Substitutions in an antibody Fv against a Deinococcus protein

The target was an alkaline shock protein-related protein from Deinococcus.

Target sequence: MATPEVDISKSVLLDIAATTLEGIEGTEIAAAPLKMGEVIRNQPGSRRPRALRVTREGQDVTVDLGLNVDYGRNLLAVSQQAQRAVRENIELMTGLKVRAVNVAVQGVCLPRGQAS

Starting Fv, with VH and VL each numbered sequentially: VH: QITLKESGPTLVKPTQTLTLTCTFSGFSLKFGLVAISWIRQPPGKALEWLALIFKDNLKHNNPSLKSRLTVTKDTSKNQVVLTMTNMDPVDTATYYCARSKFRPYFDYWGQGTLVTVSS VL: DIQMTQSPSSLSTSVGDRVTITCRASQGISTKLAWYQQKPGKAPKLLIYEASRLASGVASRFSGSGSGTDFTFTISSLQPEDVATYFCQQYRSFPLTFGQGTKLEIK

Here is the predicted structure of the unmutated complex.
């Protein structure tokens, strides 16, 4: 099988990773930490960027992501599921090598149905 | 409403080049993770996937036809074009274009166009 | 290339009967399998994706199961409008490949 001729943008890689993660129950991509001096106050529509970054060196890709995980989920198992799924989808669709998918659990979400 | 429609010649002579256009609406290849594939079905036979094109010119061609296939897109016109060289009577089939999200199973299909290859 | 083999190739049964069609992959595809319905002269219609998930707007009498290499498609109670050819498709790896189809008829 010939490899596809590939000028794959970082935007495509980010889209594949984000869509993959949306398919994993009990997780969401966390917001990136707010930087000092980036006070996003009172501006309508302002949002913190997602904790999702892709770095490409030639045909090698590294993905860094932060997750919020629903209460009661096995954090290690969910993180490993995210790593496997992101690697598999990027490699299938692009033919690039994923060197690493680095996952940080940034938060745990409380169940919505609990009374307070 | 999502629709796709194939257009192009219905009769092609052996050795000629086939050009088919898929015109779609209700979605765009500019944004999001959607792809268009070309798939054919010879009369009474199984479906055969030909090619897929994704945003940013990410493409996959069926290796059994690789040197014969070119797929291109015009995002501003919502069109994807299949070019297939050196047509032969065995290429007689109904040609479909179909949409997938980044996972390549096909949730919307065009109605198909029958292309007959004969002298 | 991953070959998809369906059985039976054709099936004739009665309205109300349970229908079972199988699909076998030549190598493991996890759950990356879709099922389609194709009526004569029409384009295929997606019924099942991810081996077992029902596509939007598809009747609940259709279901799918399996993982790895062996997959099953079921119609719990056959209706007259279910006369069609049914086929599987793997999307684990390129090239994407389809089964040869199962033609379903009513006695």
């Amino acid at each position: 099988m010939a490899t596809p001729e590939v000028d794959i943008s970082k935007s495509v890689l980010l889209d594949i990773a984000a869509t993959t993660l949306e398919g994993i129950e009990g997780t969401e991509i966390a917001a990136a930490p707010l930087k000092m001096g980036e006070v996003i106050r009172n501006q309508p529509g302002s949002r913190r960027p997602r904790a999702l970054r892709v770095t490409r060196e030639g045909q090698d890709v590294t993905v860094d992501l932060g997750l919020n995980v629903d209460y009661g989920r096995n954090l290690l198992a969910v993180s490993q599921q995210a790593q496997r799924a992101v690697r598999e989808n990027i490699e299938l669709m692009t033919g690039l090598k994923v060197r690493a998918v680095n996952v940080a659990v940034q938060g745990v979400c409380l169940p919505r149905g609990q009374a307070s | 409403q999502i629709t796709l429609k194939e257009s192009g010649p219905t009769l092609v002579k052996p050795t000629q080049t086939l050009t088919l256009t898929c015109t779609f609406s209700g979605f765009s290849l500019k944004f999001g993770l959607v792809a268009i594939s070309w798939i054919r079905q010879p009369p009474g036979k199984a479906l055969e996937w030909l090619a897929l094109i994704f945003k940013d010119n990410l493409k996959h061609n069926n290796p059994s036809l690789k040197s014969r296939l070119t797929v291109t897109k015009d995002t501003s016109k919502n069109q994807v074009v299949l070019t297939m060289t050196n047509m032969d009577p065995v290429d007689t089939a109904t040609y479909y274009c179909a949409r997938s999200k980044f996972r390549p199973y096909f949730d919307y299909w065009g109605q198909g166009t029958l292309v007959t290859v004969s002298s | 290339d991953i070959q998809m083999t369906q059985s039976p190739s054709s099936l004739s049964t009665s309205v109300g009967d349970r229908v079972t069609i199988t699909c076998r992959a030549s190598q493991g595809i996890s759950t990356k399998l879709a099922w389609y319905q194709q009526k004569p002269g029409k384009a295929p219609k997606l019924l099942i994706y991810e081996a077992s998930r029902l596509a939007s707007g598809v009747a609940s009498r259709f279901s799918g199961s399996g993982s790895g290499t062996d997959f099953t498609f079921t119609i719990s109670s056959l209706q007259p409008e279910d006369v069609a050819t049914y086929f599987c498709q793997q999307y684990r790896s390129f090239p994407l490949t389809f089964g040869q189809g199962t033609k379903l008829e009513i006695k």

Every structure and outcome here was predicted by a model, and none was measured.

The first trial combined VH L33A and F54Y, and by the model the variant was more likely to bind than the start. Alanine kept the leucine's contact with target D15 but gave up I16 and T19, while tyrosine lay against target V12 as phenylalanine had. VH F102 now reached target I16, perhaps using the vacated space, and VH P104 met target L92. This variant became the current lead.

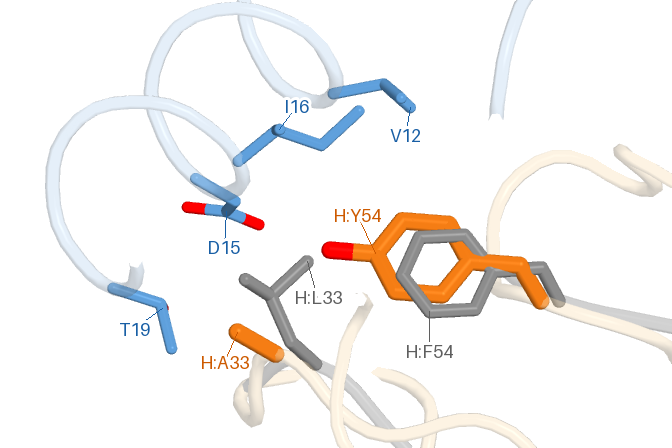
VH L33A and F54Y, with old side chains in gray, new ones in orange, and target V12, D15, I16 and T19 in blue. In every panel, a dashed line is a polar contact in that particular model; the discussion ignores those that don't recur across predictions.

The second trial made VH L58I, VH F102H and VL F94Y, leaving the Fv far less likely to bind, in the model, than the current lead. VH L58 had touched target I8 and M93, VH F102 had covered I16, T19, T20 and N89, and VL F94 had rested on L92 and M93. The variant could not be placed reliably. More polar rings may have suited these largely nonpolar contacts poorly.

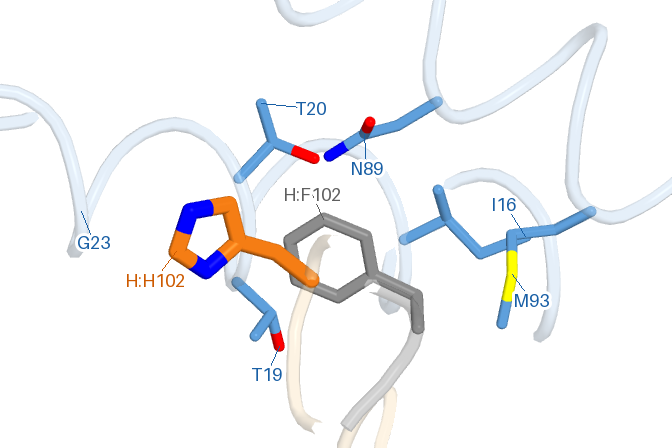
VH F102H beside target I16, T19, T20, G23, N89 and M93.

With VH H60W and F102N, the third trial was modelled as about as likely to bind as the current lead, which stayed. Tryptophan preserved histidine's hydrogen bond to the target M93 backbone and also packed against A2, T3, P4 and M93. Asparagine retained target I16 and T19 and hydrogen-bonded to T20, but lost N89. Gains and losses, here and nearby, may have cancelled.

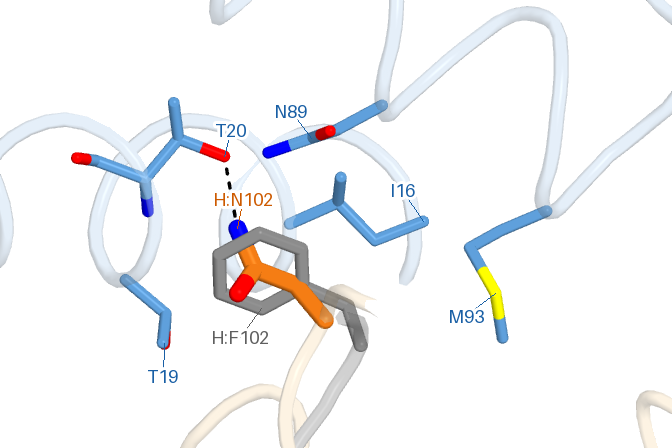
VH F102N with target I16, T19, T20, N89 and M93.

In the fourth trial, VH K55G, K59R and H60R made predicted binding far less likely and were discarded. VH K55 had held target D15 by a salt bridge and contacted S11 and V12, VH H60 had bonded to the target M93 backbone, and VH K59 had lacked a consistent partner. No dependable complex emerged, so disruption of these interactions was only a plausible cause.

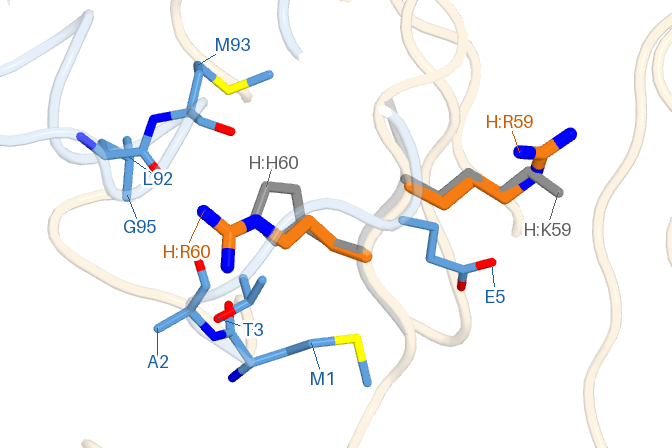
VH H60R and K59R, overlaid on the earlier pose, with target M1, A2, T3, E5, L92, M93 and G95.

The fifth trial paired VH L52P with L58I, which the model judged less likely to bind. Both leucines had touched target M93, the first only lightly, and neither replacement did, although isoleucine kept I8. The Fv shifted, forming new hydrogen bonds but losing that of VH H60. Proline may have strained the local backbone. Neither substitution was kept.

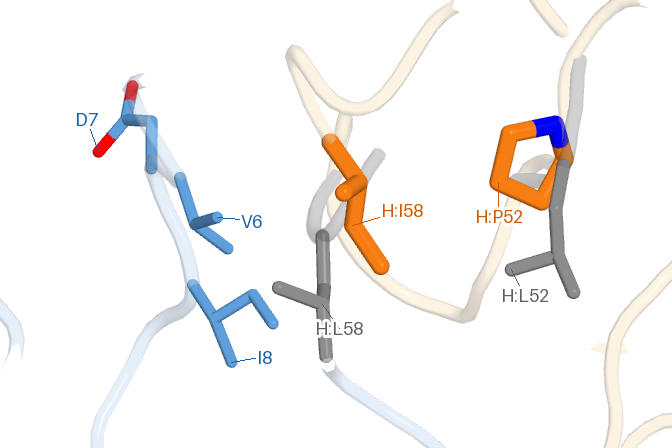
VH L58I and L52P near target V6, D7 and I8, with the old binder overlaid on the new pose.

The sixth trial introduced VH A33S, L52F and K55N; the variant was computed as more likely to bind and became the current lead. In a shifted pose, phenylalanine packed against target M93, which leucine had only grazed. Asparagine replaced lysine's salt bridge to target D15 with a hydrogen bond, and serine brushed T19 where alanine had met D15. Better cover of the methionine may have helped, though no substitution was isolated.

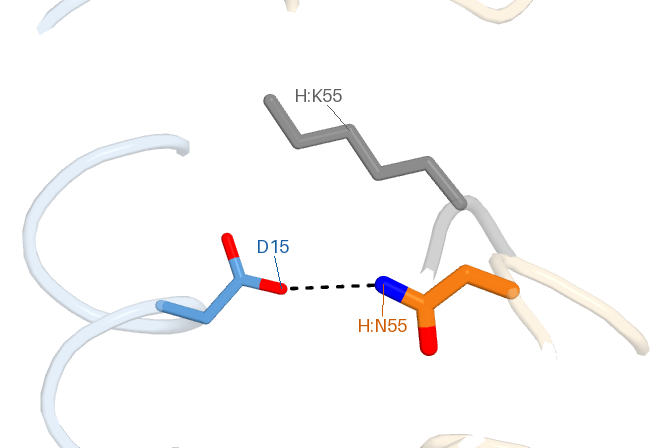
VH K55N and target D15, with the old binder overlaid on the new pose.

VH N57D, alone in the seventh trial, made binding more likely by the model and was carried forward. Asparagine had skimmed target V12, and aspartate skimmed I8, S9 and V12, which hardly explained the gain. The effect may have been indirect: VH Y54 moved its hydrogen bond from target T19 to D15, VH N55 released D15, and VH S33 settled against T19.

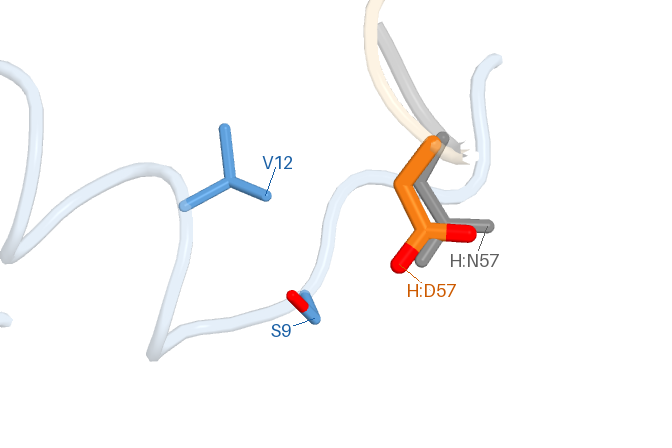
VH N57D near target S9 and V12, with the old binder overlaid on the new pose.

The eighth trial, VH N55K, gave a variant predicted to be far less likely to bind, and asparagine stayed. Asparagine had lightly touched target V12, while lysine only grazed V12 and D15, without its former salt bridge. These contacts did not account for so large a loss, but lysine's suitability apparently depended on its since-altered surroundings.

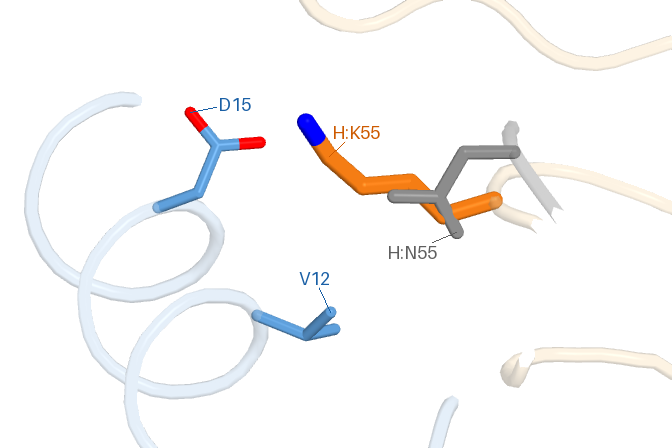
VH N55K beside target V12 and D15.

The ninth trial joined VH S33D to VL R92Y. By the model it was less likely to bind, and it was set aside. Aspartate stayed against target T19 but lost serine's hydrogen bond to it and lay near target E22, suggesting charge repulsion. Tyrosine, like the arginine before it, made only glancing contact with target L92.

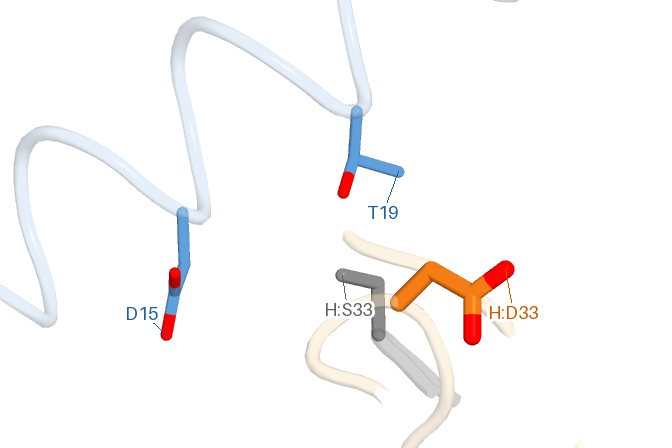
VH S33D with target D15 and T19.

VH R103Q and VL K32E, in the tenth trial, left modelled binding far less likely than for the current lead. Both original residues had formed salt bridges with target E88. The substitutions removed both positive charges and added a negative one, which would be expected to repel that glutamate, although the predicted complex was too uncertain to show it.

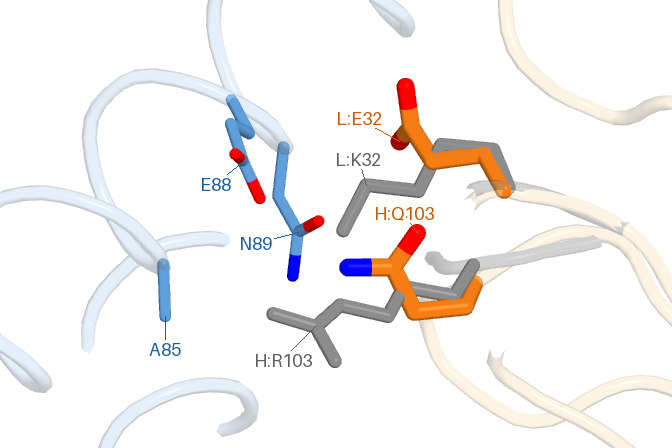
VH R103Q and VL K32E, overlaid on the earlier pose, with target A85, E88 and N89.

The eleventh trial tested VH S33L with F102I, a pair the model found less likely to bind, so the current lead stood. Leucine added contact with target I16 but could hydrogen-bond to T19 only through its backbone. Isoleucine kept target I16, T19 and N89 while losing M93. Either the missing hydroxyl or the missing ring could have mattered.

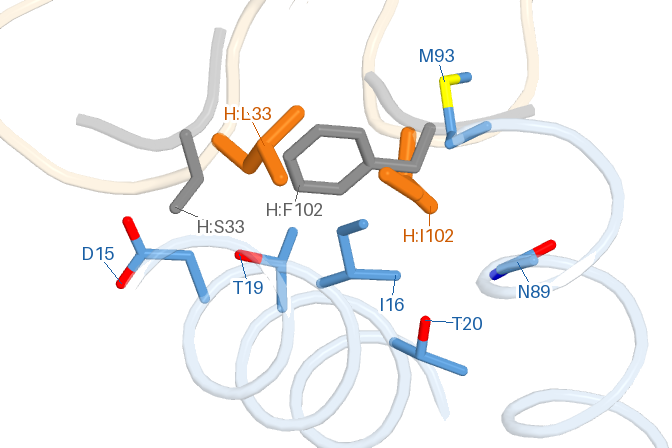
VH F102I and S33L among target D15, I16, T19, T20, N89 and M93.

In the twelfth trial, VH K101N with F102I was far less likely to bind according to the model, and was dropped. Asparagine lost lysine's faint contacts with target T19 and M93, whereas isoleucine this time kept all of phenylalanine's partners. The contacts explained little. Comparison with the previous trial suggested a role for VH K101, perhaps in shaping its loop, without isolating it.

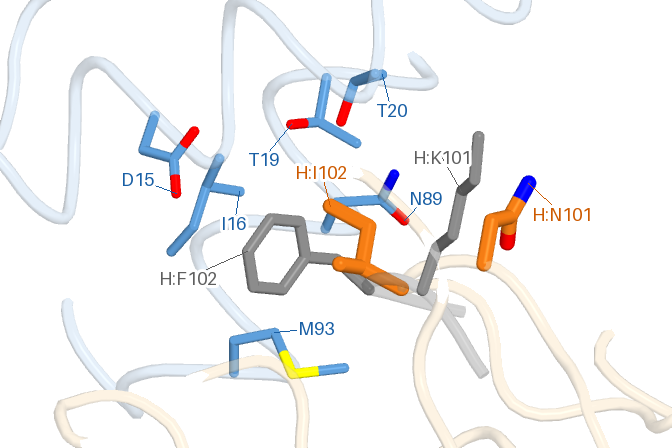
VH F102I and K101N among target D15, I16, T19, T20, N89 and M93.

The thirteenth trial carried VH F52D and H60F, and predicted binding became far less likely than for the current lead. The old residues had gripped target M93 through packing and a backbone hydrogen bond, respectively. The variant had no trustworthy placement, but aspartate is generally a poor partner for methionine, and a phenyl ring cannot replace histidine's hydrogen bond.

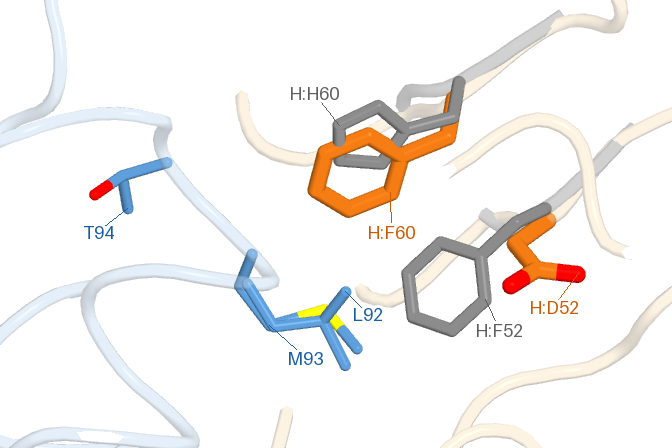
VH H60F and F52D, overlaid on the earlier pose, with target L92, M93 and T94.

The fourteenth trial combined VH H60F with F102Y and was rated far less likely to bind by the model, leaving the current lead unchanged. Its geometry was unresolved. Histidine's bond to target M93 was presumably lost, and tyrosine's hydroxyl may have fitted badly where phenylalanine had met target I16, T19, N89 and M93.

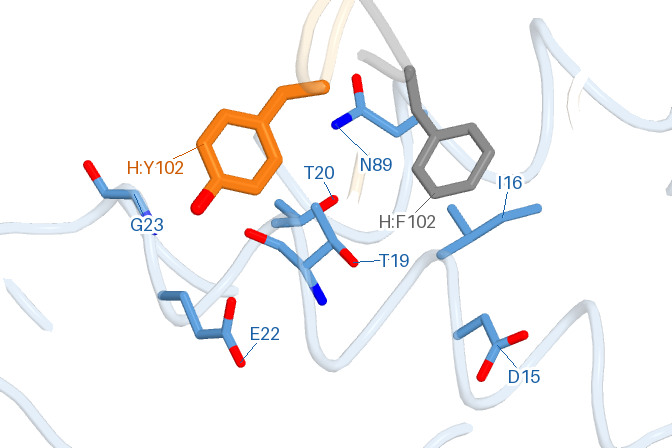
VH F102Y, overlaid on the earlier pose, with target D15, I16, T19, T20, E22, G23 and N89.

The fifteenth trial made VH L29T and R103S, yielding a variant more likely to bind, by the model, and both were kept. Serine exchanged arginine's salt bridge with target E88 for a hydrogen bond to N89, while VL K32 still paired with E88. Neither residue at VH position 29 engaged the target consistently, and VH S33 stopped packing against T19. One cation thus seemed sufficient for E88, though the gain could not be assigned to either substitution.

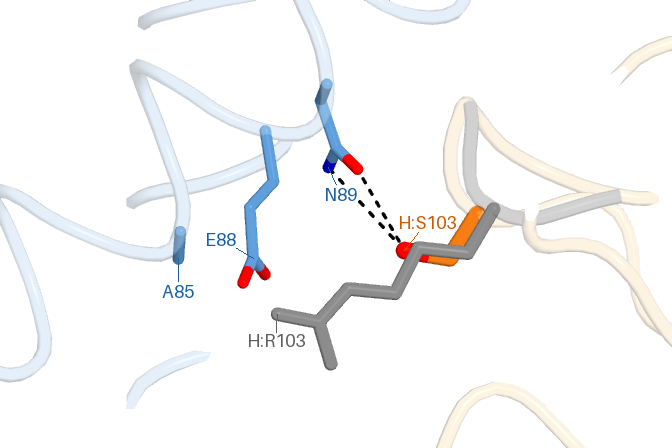
VH R103S beside target A85, E88 and N89.

That variant was the best overall, with a confidently modelled interface and a far greater predicted likelihood of binding than the start. It carried VH L29T, L33S, L52F, F54Y, K55N, N57D and R103S, with VL unchanged.

Final Fv: VH: QITLKESGPTLVKPTQTLTLTCTFSGFSTKFGSVAISWIRQPPGKALEWLAFIYNDDLKHNNPSLKSRLTVTKDTSKNQVVLTMTNMDPVDTATYYCARSKFSPYFDYWGQGTLVTVSS VL: DIQMTQSPSSLSTSVGDRVTITCRASQGISTKLAWYQQKPGKAPKLLIYEASRLASGVASRFSGSGSGTDFTFTISSLQPEDVATYFCQQYRSFPLTFGQGTKLEIK

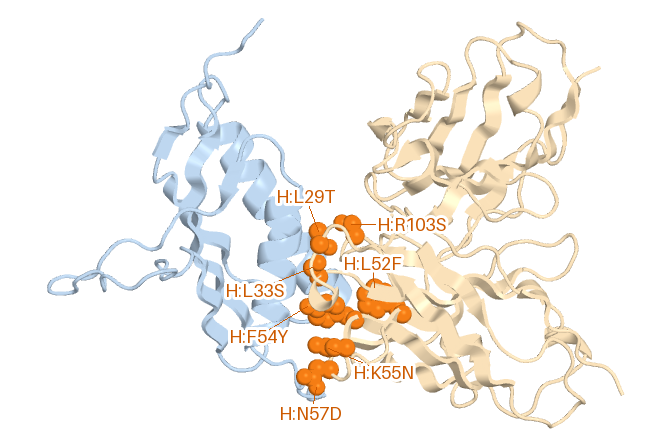
The whole final complex, with the target pale blue, the binder pale orange and side chains that differ from the start as orange spheres.

The predictions favored nonpolar cover for target L92 and M93: VH P104 and VL F94 met both, VH F52 and L58 met M93, and VH F102 spanned I16, T19, N89 and M93. Around this patch they favored hydrogen-bonding side chains, with VH H60 at the target M93 backbone, VH Y54 at D15 and VH S103 at N89, and a positive VL K32 opposite E88. VH S33, N55, D57 and K101 belonged to the preferred combination despite modest contacts.

The clearest single substitution to avoid was restoring lysine at VH 55 in the remodelled loop. On the less direct evidence of combined substitutions, the predictions also disfavored acids at VH 33, VH 52 and VL 32, proline at VH 52, isoleucine at VH 58, phenylalanine or arginine at VH 60, and loss of VH K101. Replacing VH F102 was tolerated only as asparagine alongside VH H60W, a variant that kept the hydrogen bond to target M93.